Mutating a minibinder against a Vibrio anti-anti-sigma factor

The target was an anti-anti-sigma factor from Vibrio: MDCVLNESLDISTVLESVEVYKSWLEKSESSVVLDASKVQRVDAAGIQALASLMVTAQHNKLSIHLTNPPKVLSEGITILGLQKIFDVID

The starting binder was: SEKEELRKFLEKNVSSSASGFHFSNFPKDSKEISALAPDPELQKEIKKLRAKIQKKLIKKIKKKYPNASDEEIIEIVKEVQKEYREEQKNN

Computed backbone of the complex, before any changes:
């Protein structure tokens, strides 16, 4: 299942994104592929929500992968020390 | 003062529509985020994740503003966020 991340992963979109993430978890049976190519701005709240999605999917034994992370997202993940959750190479 | 410079930095960050990583928001203590995981054990891990993220963000801010205490950083971030939300309601 291909899932496109919002261009803003920040506090302004977090509550809406959580509802979308719930639907992805409910609809997916084996794998989730997150397409981050449109992401332009992030903050700690947005990355928190995305990290919570990653952890929940992994707990549910879904194969979840972040693809096409732009520098703004990969740097934010590194700043917050979450590289292992996202399997992002520095 | 360094505290005033920190506040101005955060205020510039909170309302920006520009691309990039924005430092002005802490992770939320949010029922909605915890509800992604109905399992209580996983909810505890998500709460630990929030705490880890907040600590890392504070650490990154202190690299720019080394004389600011953790408590000062937390207070200023909350004040800036509260003022921004109040402005959004009035607009």
């Amino acid at each position: 299942m291909d899932c496109v991340l919002n261009e803003s992963l920040d506090i302004s979109t977090v509550l809406e994104s959580v509802e979308v993430y719930k639907s992805w978890l409910e609809k997916s049976e084996s794998s989730v592929v997150l397409d981050a190519s449109k992401v332009q701005r992030v903050d700690a709240a947005g990355i928190q929500a995305l990290a919570s999605l990653m952890v929940t999917a992994q707990h549910n034994k879904l194969s979840i992968h972040l693809t096409n992370p732009p520098k703004v997202l990969s740097e934010g993940i590194t700043i917050l020390g979450l590289q292992k959750i996202f399997d992002v190479i520095d | 003062s360094e505290k005033e410079e920190l506040r101005k930095f955060l205020e510039k960050n909170v309302s920006s529509s520009a691309s990039g990583f924005h430092f002005s928001n802490f992770p939320k203590d949010s029922k909605e985020i915890s509800a992604l995981a109905p399992d209580p054990e996983l909810q505890k891990e998500i709460k630990k994740l929030r705490a880890k993220i907040q600590k890392k963000l504070i650490k990154k801010i202190k690299k720019k503003y080394p004389n600011a205490s953790d408590e000062e950083i937390i207070e200023i971030v909350k004040e800036v966020q509260k003022e921004y939300r109040e402005e959004q309601k009035n607009n």

Every structure and change in binding here was predicted by computation, and none was measured.

1. The first mutant combined H22T, N25H and P27H in a binder loop. H22 had made a backbone hydrogen bond with target V42, N25 had touched target I11 and hydrogen-bonded to D43, and P27 had rested on target Q48. The predicted effect on binding was unfavorable, so the starting design remained the baseline. H27 reached target I11, V14 and A45, but both hydrogen bonds disappeared, as did one from the binder's K28 backbone to target Q48. The new packing probably could not repay those losses.

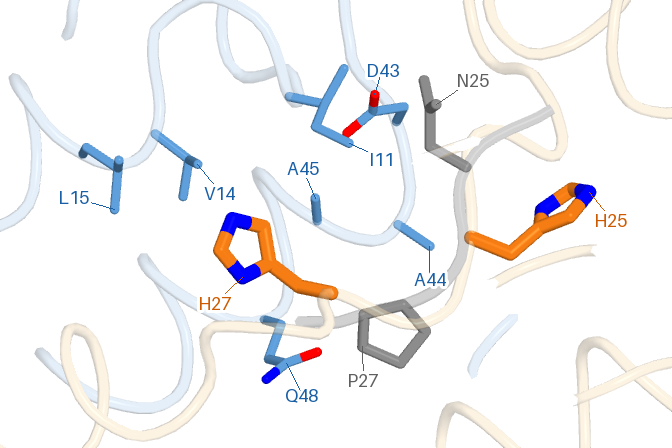
N25H and P27H near target I11, D43, A45 and Q48, with old side chains in gray, new ones in orange and target residues in blue. Each close-up shows one of several predicted models, with close polar atoms joined by dashes; the text counts only contacts that most of the models share.

2. Next came F21A, L36Y and I46K. F21 had nestled among target residues including V42, I47, I79 and L80; L36 had met target V18, Y21, K22 and S52; and I46 had shared S52. The computed verdict was a heavy loss. No reliable binding arrangement emerged, plausibly because alanine emptied a hydrophobic pocket while the other mutations added bulk and charge.

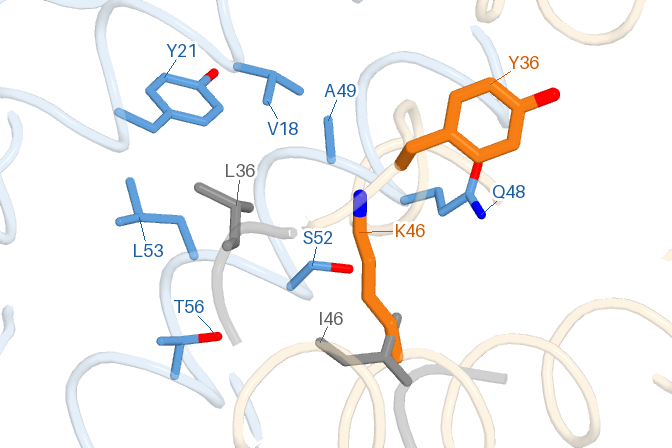
L36Y and I46K overlaid on the baseline pose, near target V18, Y21 and S52.

3. H22N and K60E changed the binder's backbone partner for target V42 and a residue lying against target I79. Predicted engagement intensified, and this became the baseline. N22 kept the backbone bond and added contact with target D43, while E60 stayed on I79. The smaller asparagine may have fitted better, though neither mutation was tested alone.

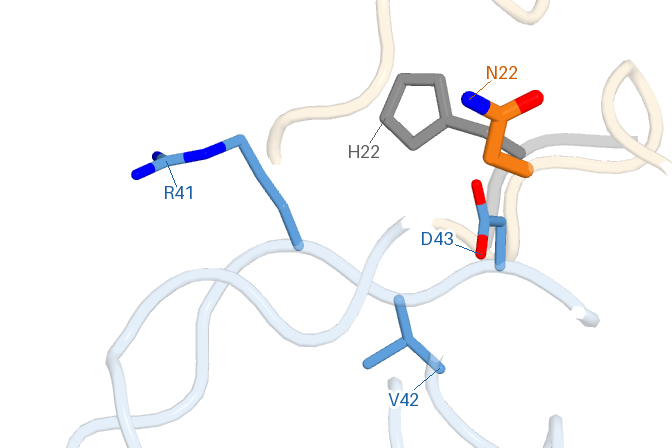
H22N beside target R41, V42 and D43.

4. F26W, R50L and Q88L followed. F26 had grazed target A45, R50 had leaned on target Q48, and Q88 had lacked a steady partner. Predicted affinity fell sharply against the baseline. L50 retained Q48 and L88 reached target S12, but binder K28 lost its contact with target I11 and its backbone bond to Q48. Perhaps the bulky tryptophan displaced the loop.

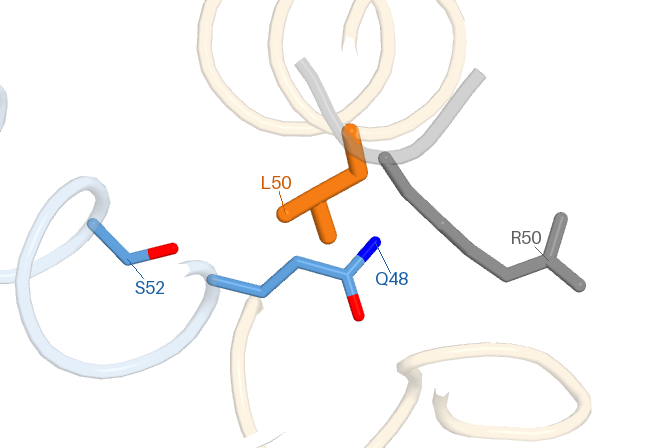
R50L beside target Q48 and S52.

5. N22S and A68L altered one residue touching target V42 and D43 and another outside the interface. This mutant was predicted to bind about as well as the baseline and was not kept. S22 preserved both contacts, although binder N25 stopped packing against D43. Serine probably sufficed because the bond to V42 used only the backbone.

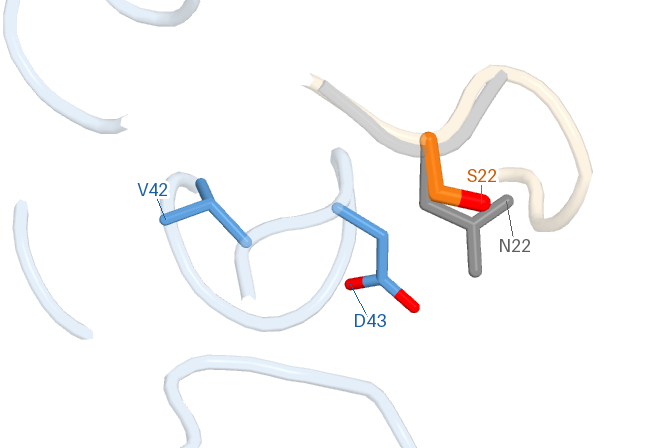
N22S beside target V42 and D43.

6. F26Q came with L42E. F26 had only brushed target A45, whereas L42 had sat against target T56 and H59. The modelled effect on binding was strongly unfavorable, and the binder could not be placed with confidence. Burying a charge where leucine had packed may have been costly, but so may removing the aromatic ring from the loop.

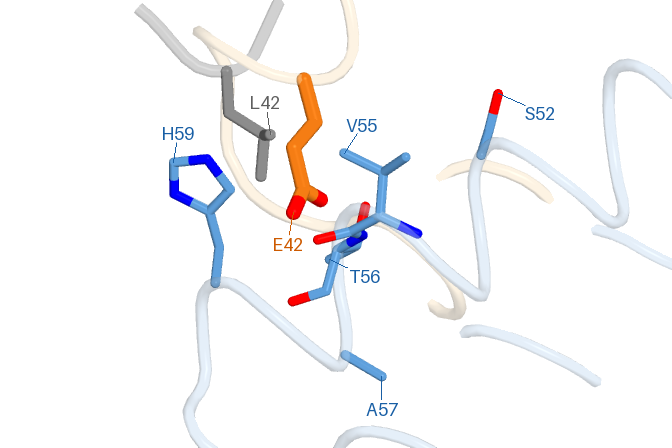
L42E overlaid on the baseline pose, near target V55, T56 and H59.

7. Of the residues changed by K28V, K47I and Q88L, only K28 had held the target, touching I11 and bonding through its backbone to Q48. The computed verdict was a gain, and all three mutations joined the baseline. V28 kept that bond, L88 met target S12, and binder L42, L49 and Y84 picked up target V55, L82 and I11, respectively. Broader nonpolar packing likely outweighed binder R50's loosened contact with Q48.

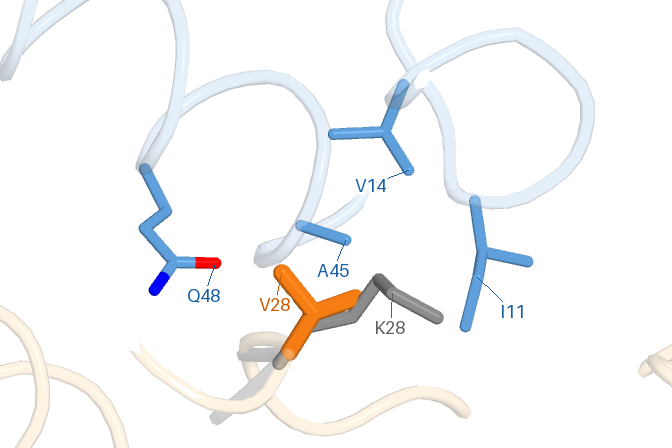
K28V among target I11, V14, A45 and Q48.

8. Then came L36S, E41D and I46V. L36 had filled the space between target V18, Y21, K22 and S52, I46 had also touched S52, and E41 had made no lasting contact. Predicted engagement faded. S36 lost the whole patch, V46 only grazed S52, and D41 just reached target H59. The shorter side chains at 36 and 46 probably left gaps against the target's helices.

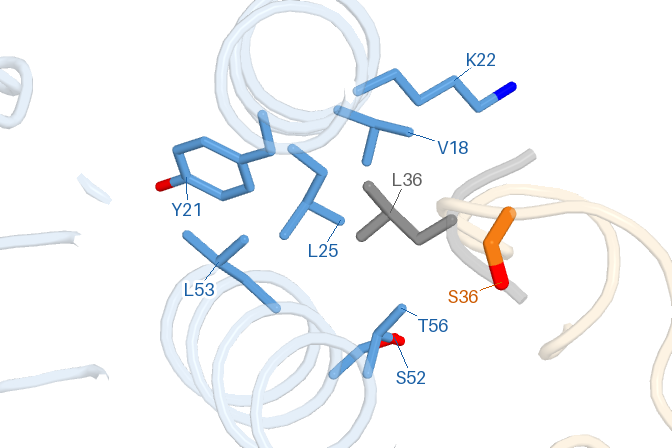
L36S facing target V18, Y21, K22 and S52.

9. F26W and R50L returned, now on a baseline containing L88. F26 had skimmed target A44 and A45, and R50 had skimmed target Q48. Predicted affinity fell. W26 lightly touched target I11 and A45, and L50 stayed at the edge of Q48. These small contact changes did not explain the loss.

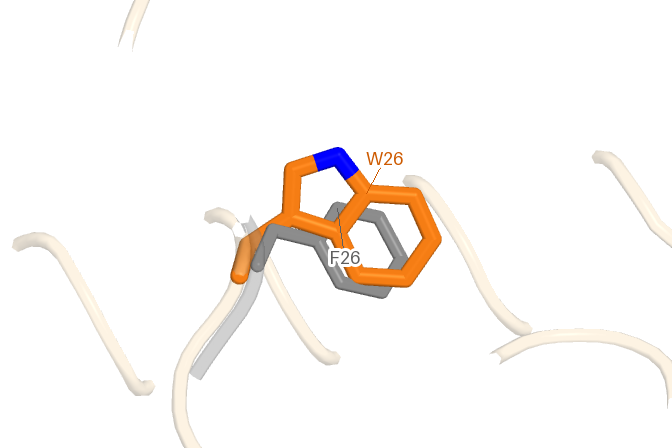
F26W, with no target residue close enough to be drawn.

10. E32I, L57A and R85F were combined next. E32 had touched target L15, L57 had brushed target A44 and L80, and R85 had lain against target I11. The mutant was predicted to be about as effective as the baseline, which stayed unchanged. I32 kept L15 and F85 spread across target I11, V14 and L15, but A57 lost touch, and binder F21, N25 and L88 each shed a contact. Gains and losses may have cancelled.

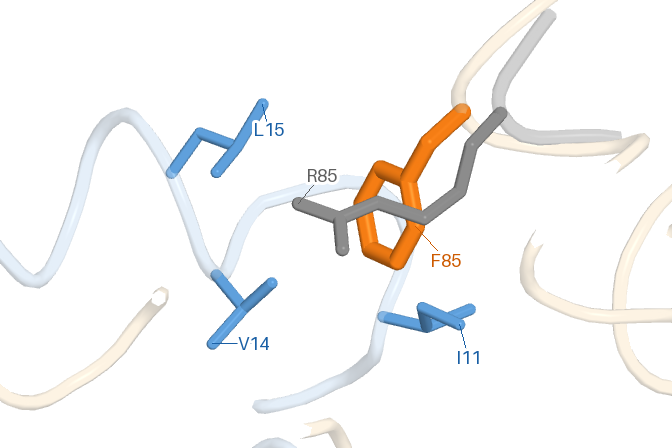
R85F near target I11, V14 and L15, with the old binder overlaid on the new pose.

11. A35D and L49K replaced an alanine on the fringe of target V18, E19 and K22 and a leucine seated on target A51 and L82. The predicted effect on binding was severely unfavorable, with no dependable structure for the complex. Lysine would have brought charge into a nonpolar patch, and aspartate might have repelled target E19; either could have contributed.

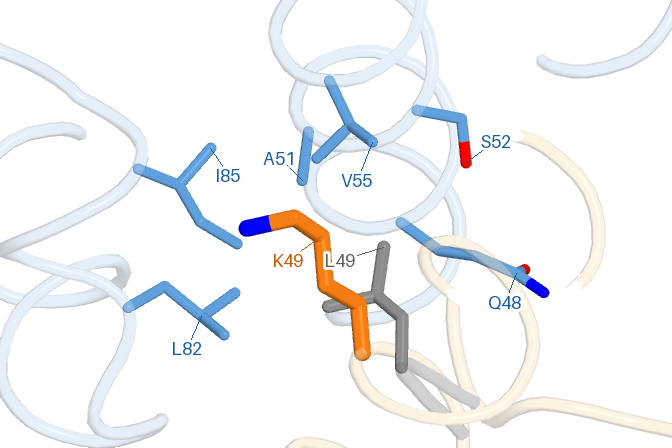
L49K overlaid on the baseline pose, near target A51, V55, L82 and I85.

12. S24A and A68L changed two loop residues, neither in steady contact with the target. The computed verdict was a gain, making this the baseline. Neither new side chain engaged the target, so the contacts offered no explanation. An effect on the binder's own loop shapes was one possibility.

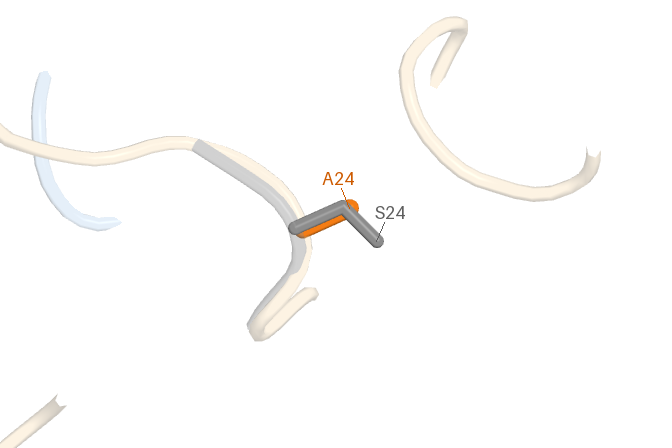
S24A, with no target residue near enough to be shown.

13. S16K was paired with Q81M. S16 had grazed target D10 and R41, and Q81 had packed against target I11. Modelled engagement weakened. K16 made no steady contact, M81 only brushed I11, binder N22 slipped off target D43, and a backbone bond from binder L36 to target T56 vanished. Lysine may have been unwelcome near the positively charged R41.

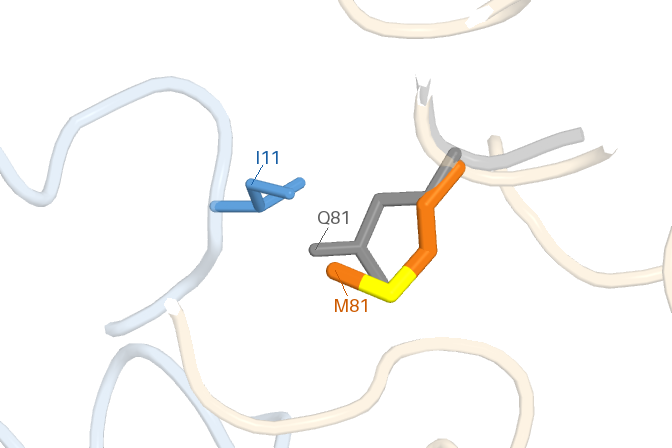
Q81M beside target I11.

14. V14I and E32K altered two peripheral binder residues: V14 had just reached target I11, and E32 had skirted target L15 and V18. Predicted affinity dropped below the baseline's. K32 settled against L15, but I14 lost touch, and binder L36, L49 and L57 lost their respective links to target T56, L82 and A44. Such scattered losses suggested a shift in how the binder sat.

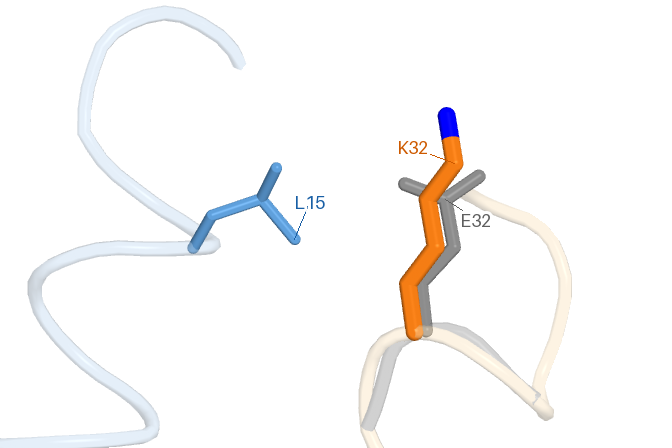
E32K beside target L15.

15. Next were E45D and K56F, where E45 had rested on target V55 and K56 on target L80. This mutant was expected to bind about equally well and was set aside. F56 covered target L80 and G81, and binder L49 gained target S52, while the shorter D45 nearly let go of V55. Packing gained in one place may have offset packing lost in another.

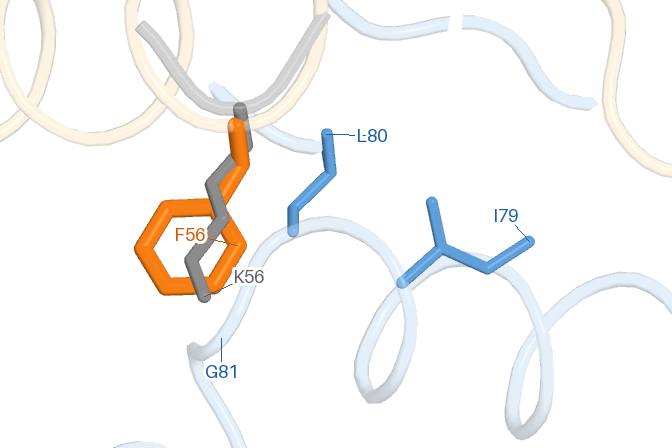
K56F beside target I79, L80 and G81.

16. A37K came with Y84F. A37 had lightly touched target T56, and Y84 had leaned on target I11. The predicted effect on binding was strongly unfavorable. F84 kept I11 and added target S12, K37 grazed target N60, and binder L36 lost its backbone bond to T56. Lysine may have fitted poorly, or the tyrosine hydroxyl may have mattered, but the contacts did not account for so large a loss.

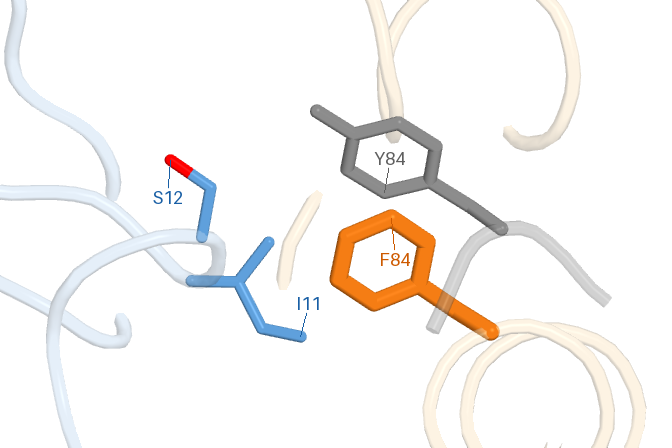
Y84F beside target I11 and S12.

17. K56A, V77A and Q81N each shortened a side chain. K56 had touched target L80, Q81 had touched target I11, and V77 had no regular partner on the target. The computed verdict was a gain, and all three entered the baseline. A56 still met L80 and binder L49 gained target S52, although N81 only skimmed I11 and binder L36 lost its bond to target T56. That bond was evidently dispensable, and smaller side chains may have let the helices settle better.

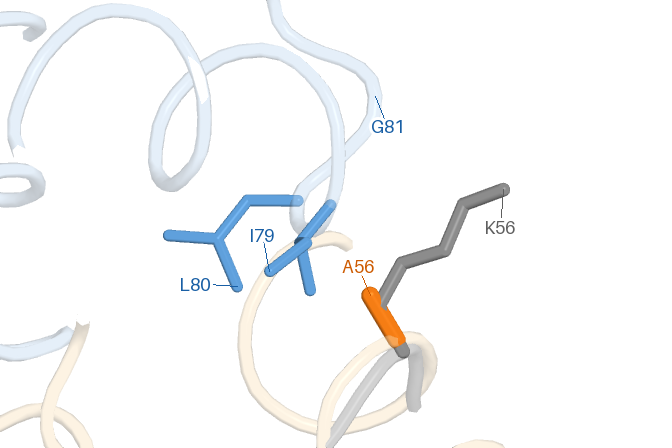
K56A beside target I79, L80 and G81.

18. L42F, L49K and L57H replaced leucines along one binder helix. L42 had covered target V55, T56 and H59; L49 had met target A51, S52 and L82; and L57 had met target A44 and L80. Predicted engagement faded drastically, leaving no trustworthy pose. Added bulk, charge and polarity probably disrupted this hydrophobic face. L49K had now appeared in two large losses, though never alone.

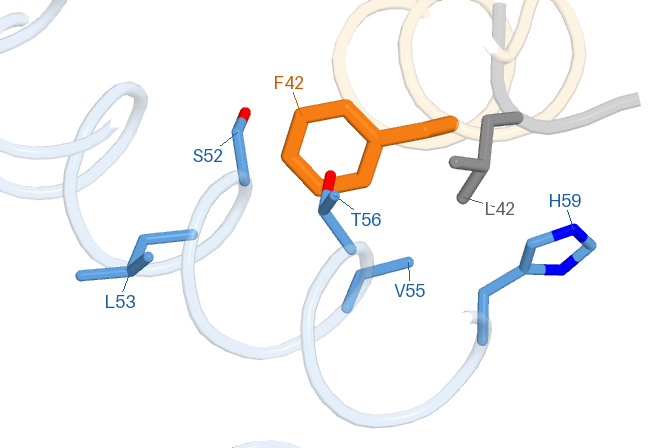
L42F overlaid on the baseline pose, near target V55, T56 and H59.

19. F21H, L42K and A56I were tried together. F21 had occupied the pocket around target V42, I47, I79 and L80, L42 had lain across target V55, T56 and H59, and A56 had touched L80. Predicted affinity fell steeply. H21 retained only I79, while binder F23 moved onto target A44, G76 and L80. K42 kept H59 and hydrogen-bonded to target N60 but lost V55 and T56, and I56 stayed on L80. The more polar residues at 21 and 42 apparently could not replace the lost hydrophobic packing.

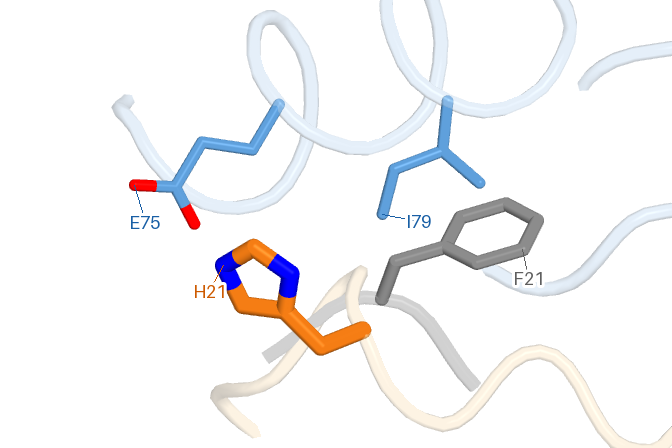
F21H near target E75 and I79, with the old binder overlaid on the new pose.

The best design was mutant 17, predicted to bind far better than the start. It carried H22N, S24A, K28V, K47I, K56A, K60E, A68L, V77A, Q81N and Q88L, giving this sequence: SEKEELRKFLEKNVSSSASGFNFANFPVDSKEISALAPDPELQKEIIKLRAKIQKALIKEIKKKYPNLSDEEIIEIAKEVNKEYREELKNN

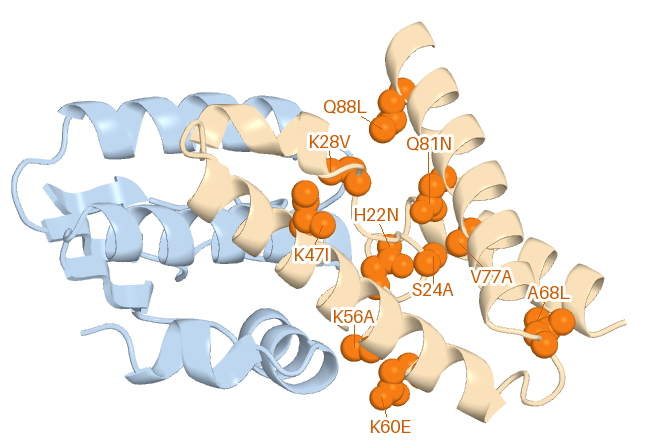
The final complex, with the target in pale blue, the binder in pale orange and side chains that differ from the start as orange spheres.

So what did this target want? The predictions favored a binder loop that placed a large nonpolar ring, F21, among target V42, I47, I79 and L80. Hydrogen bonds secured that loop: from the backbone at binder position 22 to target V42, from binder N25 to target D43, and from the backbone at binder position 28 to target Q48. Asparagine or serine suited 22, and valine served at 28.

Beyond the loop, the predictions favored aliphatic side chains: L36 against target Y21, K22 and S52, L42 against target V55, T56 and H59, and I46, L49 and I53 across the target surface from S52 to L82. Alanine was enough at binder position 56, while binder Y84, R85 and L88 covered target I11 and S12.

The predictions argued against shrinking binder F21 or L36, putting charge at 42 or 49, pairing F26W with R50L, and trading the loop's hydrogen bonds for extra packing. Because every mutant carried several mutations, each preference at a single position remained an inference.